Substitutions in an antibody Fv against an Acinetobacter DUF551 protein

The target is a DUF551 domain-containing protein from an unclassified Acinetobacter: MEWKTIGDEKPKHDQECYVWTNGPSILIYDAEHNTFRECSGWSLQPADSTVWAEPPKPPDHMIKDK

We start from this Fv, its heavy chain (HC) and light chain (LC) each numbered sequentially: VH: QVQLQESGPGLVKPSETLSLTCTVSGGSISSSRYLWGWIRQPPGKGLEWIGSIYRTGSPKYNPSLKSRVTISVDTSKNQFSLKMNSMTAADTAVYYCARLADGPYDENNPQTSLYLDYWGQGTLVTVSS VL: QSALTQPPSVSGAPGQRVAISCTGSSANIGAGVGVHWYQQLPRTAPKLLIYGNNKRPSGVPDRFSGSQSGTSASLVITGLQPEDEADYFCQSWDLSLRAQVFGTGTKVTVL

Every structure and every effect on binding described here is inferred by computation rather than measured.

Step 1. We begin with HC L35K, which replaces a hydrophobic leucine in CDR-H1 with a long, positively charged lysine. The starting design cannot be placed reliably on the target, so we cannot say what Leu35 touches. The variant ranks lower, and the starting design remains the incumbent, the best design so far. Its placement is just as uncertain with lysine. The position may prefer a nonpolar side chain, but that is an inference from chemistry alone.

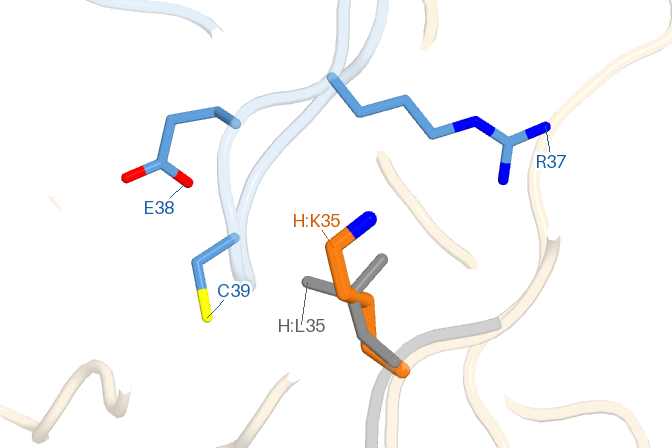
HC L35K with target Arg37, Glu38 and Cys39, the old side chain in gray, the new one in orange and the target residues in blue. Dashes in these pictures mark polar contacts in a single prediction; the text goes by what most predictions agree on, which may be fewer bonds.

Step 2. In CDR-H3, HC Q111Y exchanges a flexible amide for an aromatic ring that can still form hydrogen bonds. We have no dependable contacts for Gln111. The two designs rank about the same, and the incumbent keeps its glutamine. Tyrosine is common in antibody interfaces, but adding one here does not settle how the Fv meets the target.

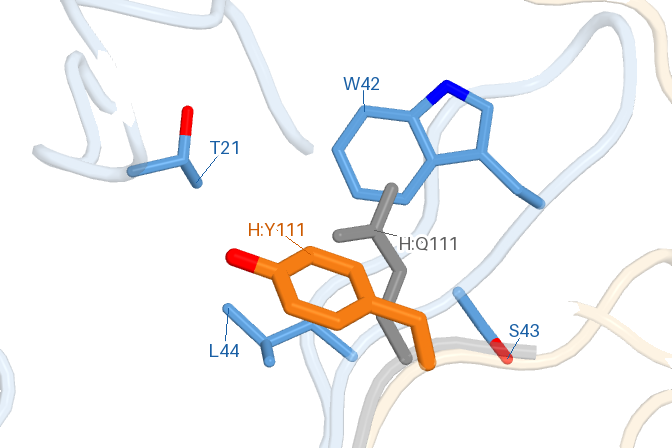
HC Q111Y with target Thr21, Trp42, Ser43 and Leu44.

Step 3. Now to CDR-H2, where HC R55S shortens an arginine, its partners unknown, to a small neutral serine. This ranks lower than the incumbent. The complex is still undefined, so no contact explains the drop. Serine gives up both charge and reach, and either could matter.

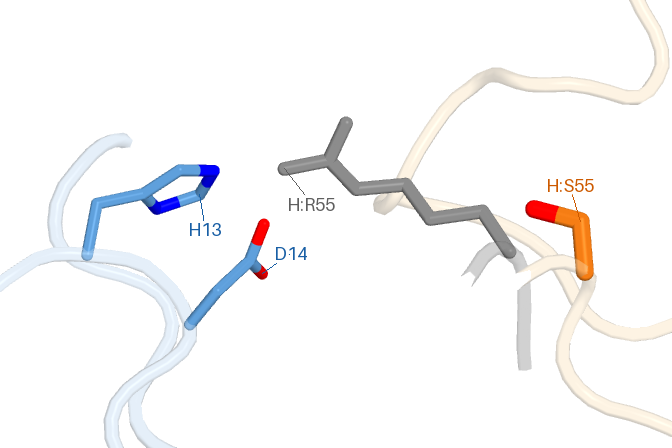
HC R55S beside target His13 and Asp14.

Step 4. HC D102A strips the carboxylate from a CDR-H3 aspartate whose contacts we cannot assign, leaving a methyl group. The ranking falls, so Asp102 stays. The alanine variant has no reliable placement either. We can only suspect that the negative charge, or the ability to accept hydrogen bonds, is useful here.

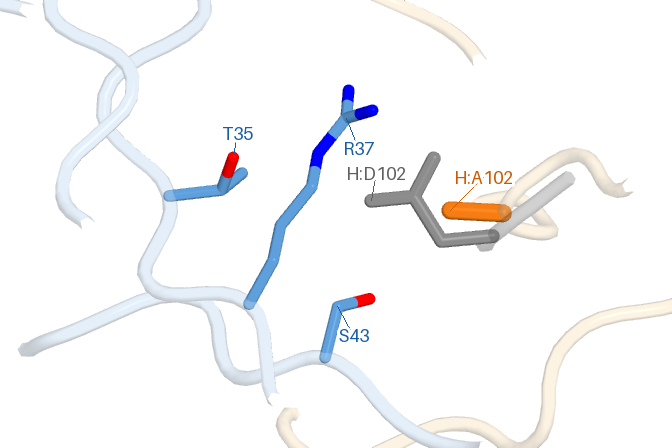
HC D102A with target Thr35, Arg37 and Ser43.

Step 5. Back in CDR-H1, HC R33S trades another long, basic side chain for a short hydroxyl. What Arg33 touches in the incumbent is unresolved. Serine ranks lower and is set aside. No trustworthy interface emerges to tell us whether the design misses the arginine's charge or the packing surface of its long side chain.

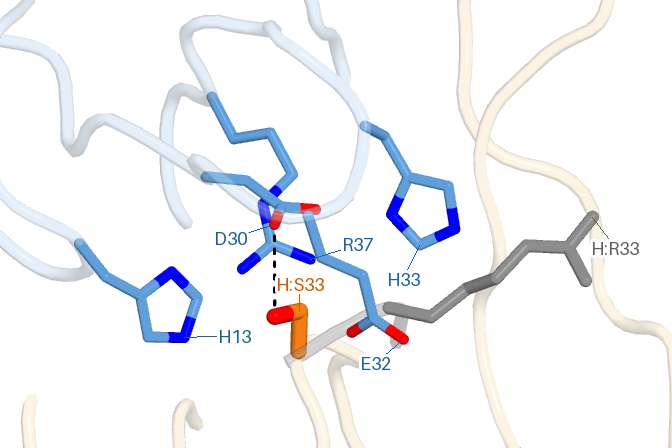
HC R33S with target His13, Asp30, Glu32, His33 and Arg37.

Step 6. HC D102Y returns to the CDR-H3 aspartate, still without assigned partners, and this time installs a large aromatic residue. The result ranks below the incumbent, and its position on the target remains uncertain. A small replacement and a large one have now both lost ground. Since each removes the carboxylate, that group may matter more than size does.

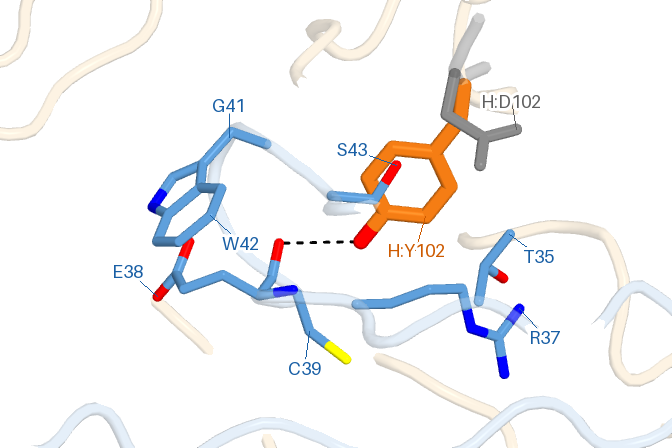
HC D102Y among target residues including Thr35, Arg37, Trp42 and Ser43.

Step 7. With HC R55L, the CDR-H2 arginine, whose contacts remain unknown, becomes a branched hydrophobic residue. Leucine ranks lower, and we keep Arg55. Again there is no dependable complex to inspect. Taken with the serine result, this suggests that hydrocarbon bulk cannot stand in for arginine's charged, hydrogen-bonding tip.

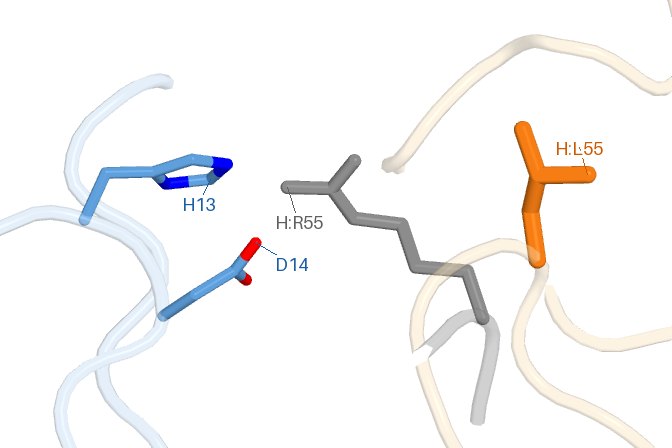
HC R55L beside target His13 and Asp14.

Step 8. HC S113R adds length and positive charge to CDR-H3, at a serine with no established target contact. The incumbent holds, because the variant ranks lower. It also lacks a reliable placement, which leaves the cause open. Arginine might crowd the loop or put charge where it is unwelcome.

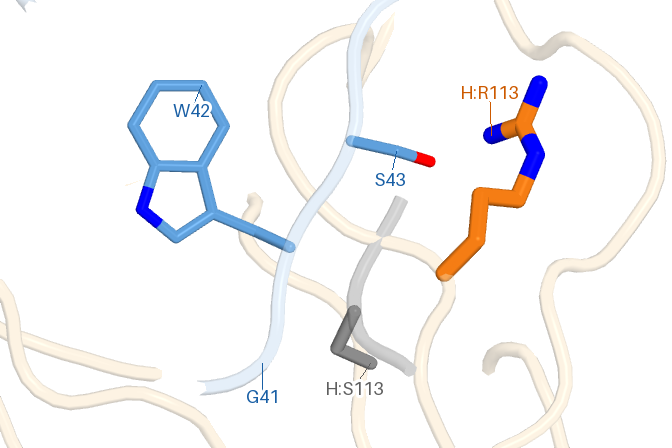
HC S113R with target Gly41, Trp42 and Ser43.

Step 9. One residue along, HC L114N swaps leucine for asparagine, similar in size but polar. Leu114 has no contacts we can trust. This variant ranks far higher and becomes the incumbent, and we now have a well-defined predicted complex. HC Asn114 forms a backbone-to-backbone hydrogen bond with target Gly41, rests against Gly41 and Trp42, and hydrogen-bonds to Ser43. All of these target residues lie in a strand. A likely reason for the gain is that the amide supplies a polar interaction leucine cannot make, helping to hold CDR-H3 in register with that strand.

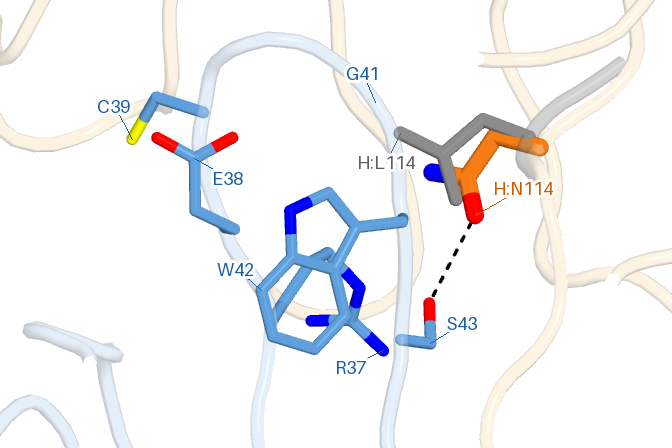
HC L114N among target residues including Gly41, Trp42 and Ser43.

Step 10. Carrying Asn114 forward, we try HC L35W. In the incumbent, this CDR-H1 leucine lies against target Arg37 and Cys39, and tryptophan offers a much larger, flatter hydrophobic surface. The variant ranks far lower, and the Fv no longer has a reliable placement. The indole is probably too bulky for the space leucine fills, whether at the interface or within the antibody itself.

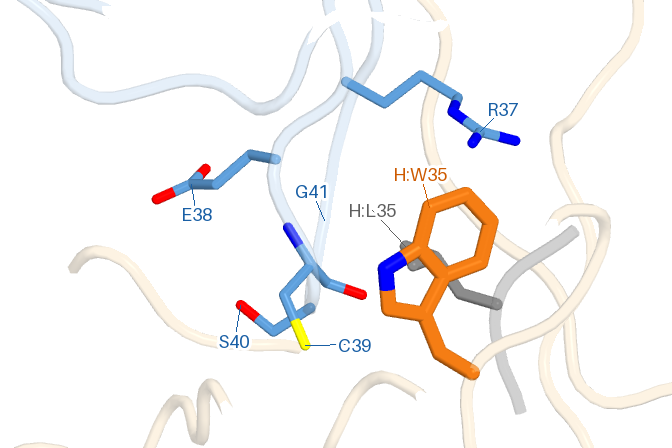
HC L35W with the target stretch from Arg37 to Gly41.

Step 11. HC L35Q replaces the same leucine, next to target Arg37 and Cys39, with a polar side chain closer to it in size. Down goes the ranking, by a large margin, and the complex again becomes uncertain. Lysine in the starting design, and now tryptophan and glutamine, have all fared worse than leucine. The simplest reading is that this position needs both moderate size and nonpolar character.

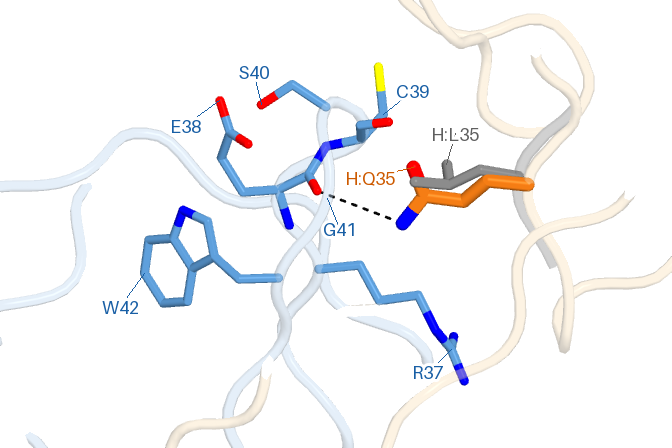
HC L35Q with the target stretch from Arg37 to Trp42.

Step 12. HC Y105F removes the hydroxyl from a CDR-H3 tyrosine that sits against target Leu44 and Gln45. Phenylalanine ranks higher and joins Asn114 in the new incumbent. The ring keeps those contacts and also reaches target Thr35 and Ser43. The tyrosine showed no hydrogen bond to the target, so its hydroxyl may have been a polar group with no partner. Without it, the ring can plausibly settle closer to the strands.

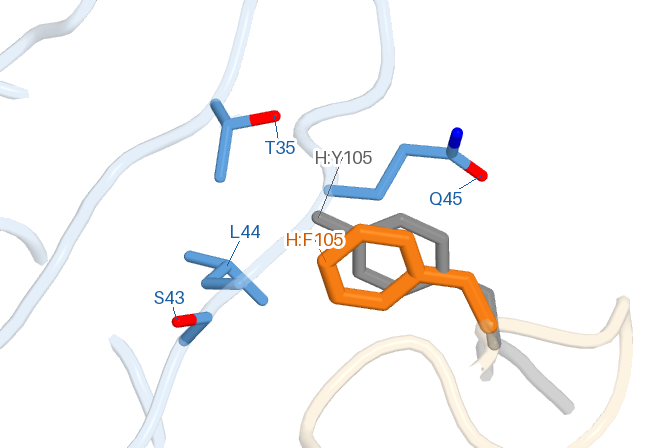
HC Y105F with target Thr35, Ser43, Leu44 and Gln45.

Step 13. HC T112D puts a negative charge at a CDR-H3 threonine whose backbone hydrogen-bonds to the backbone of target Ser43. The substitution ranks far lower, so Thr112 is retained. With no reliable complex for the variant, we cannot read its contacts. Aspartate has the same backbone groups, but a side chain influences how those groups are presented. Beta-branched threonine favors an extended conformation, and aspartate may disturb that shape or bring an unpaired charge into the interface.

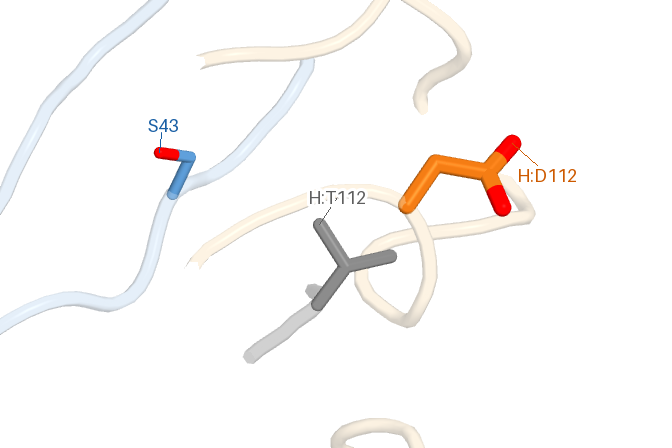
HC T112D near target Ser43, with the variant superimposed on the earlier design's pose.

Step 14. In CDR-H2, HC S52G removes the side chain of a serine that hydrogen-bonds to the backbone of target Cys39. Glycine ranks lower, and the incumbent is unchanged. Gly52 only grazes Cys39. Elsewhere, HC Tyr54 stops packing against target Asp14 and HC Asp102 against target Ser43, although HC Thr112 gains packing with Ser43. The missing hydrogen bond is the most direct explanation, and glycine's flexibility may also loosen the surrounding loop.

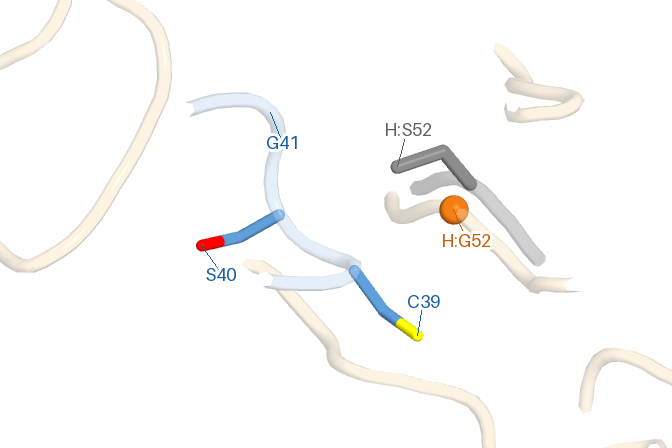
HC S52G with target Cys39, Ser40 and Gly41.

Step 15. HC P59S replaces a rigid CDR-H2 proline, which makes only glancing contact with target Cys39, with a more flexible serine. This design ranks higher and takes over as the incumbent. Ser59 touches Cys39 just as lightly, so its own contacts do not explain the result. The changes lie elsewhere: LC Arg98 gains a salt bridge with target Glu38, while packing is lost between HC Leu35 and target Arg37, HC Asn114 and target Trp42, and LC Gln100 and target Gly41. Releasing the proline's constraint may let the interface shift, with the new charge pair outweighing those losses.

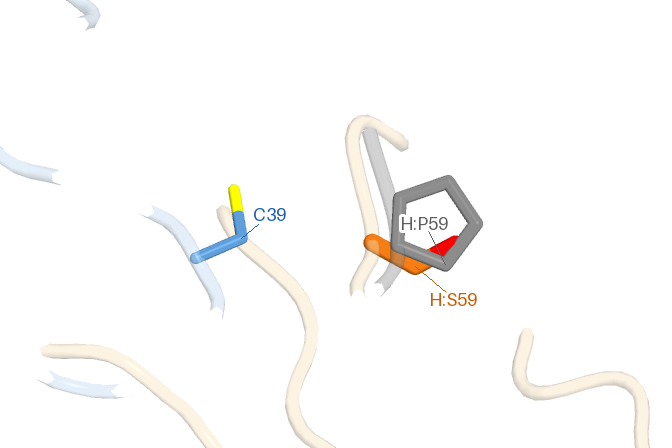
HC P59S beside target Cys39.

Step 16. HC R55G removes the whole side chain of the CDR-H2 arginine. In the incumbent, Arg55 hydrogen-bonds to target His13 and forms a salt bridge with Asp14. The variant comes out lower in the ranking and is not kept. Gly55 has no consistent contact with the target, and the salt bridge between LC Arg98 and target Glu38 also disappears. HC Arg33 gains a backbone hydrogen bond with target Arg37, and HC Asn114 again meets target Trp42, but these apparently do not compensate. Losing the charge pair with Asp14 could also account for the serine and leucine results, though those designs had no reliable placement.

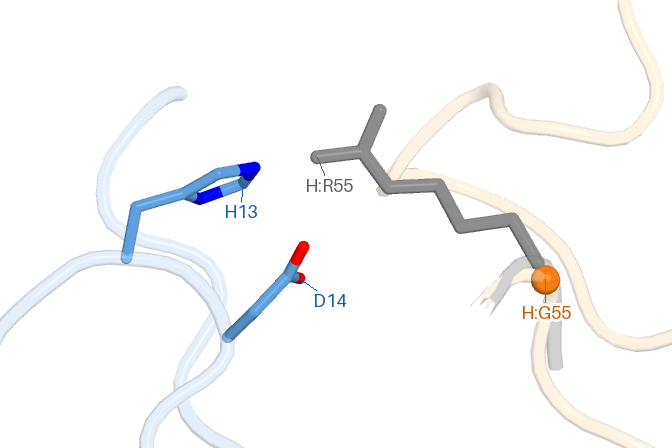
HC R55G beside target His13 and Asp14.

The best design overall carries HC P59S, Y105F and L114N, and ranks far higher than the start: VH: QVQLQESGPGLVKPSETLSLTCTVSGGSISSSRYLWGWIRQPPGKGLEWIGSIYRTGSSKYNPSLKSRVTISVDTSKNQFSLKMNSMTAADTAVYYCARLADGPFDENNPQTSNYLDYWGQGTLVTVSS VL: QSALTQPPSVSGAPGQRVAISCTGSSANIGAGVGVHWYQQLPRTAPKLLIYGNNKRPSGVPDRFSGSQSGTSASLVITGLQPEDEADYFCQSWDLSLRAQVFGTGTKVTVL

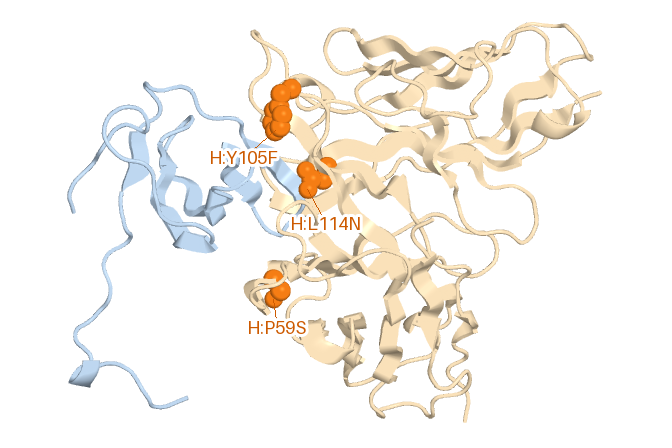
The whole final complex, with the target in pale blue, the binder in pale orange and the side chains that differ from the start as orange spheres.

So what does this target want from a binder? Above all, the predictions favor a CDR-H3 that pairs its backbone with the target from Gly41 to Gln45. In the final, confidently modelled complex, HC Asn114 pairs with target Gly41, HC Thr112 with Ser43, and HC Pro110 with Gln45. The favored side chains are a small amide at HC 114, threonine at HC 112, and an aromatic ring without a hydroxyl at HC 105. Alongside them, HC Gln111 engages target Trp42, and the carboxylate of HC Asp102 meets target Arg37 and Ser43, which may explain why both of its replacements rank lower.

Around target Cys39 and Ser40, the predictions favor a close fit, with a medium-sized hydrophobic residue at HC 35 and a small hydrogen-bond donor at HC 52. Serine is preferred to proline at HC 59, probably for indirect reasons. HC Trp49 and LC Trp93 lie against target Ser40, and LC Gln100 hydrogen-bonds to the target backbone there, although no substitution tests these residues.

The target's acidic residues are met by basic or polar partners. HC Arg55 and Tyr54 engage target Asp14, while HC Lys60 and LC Arg98 pair with target Glu38. HC Ser32 hydrogen-bonds to target Asp30 and Glu32, and HC Ser58 to target Glu16. Of these binder positions only HC 55 is varied, and arginine outranks every alternative tried. Arginine is also preferred to serine at HC 33, where it rests against target His33.

For predicted binding, the things to avoid are a bulky or polar residue at HC 35, aspartate at HC 112, arginine at HC 113, glycine at HC 52, and loss of the charged side chains at HC 33, 55 and 102.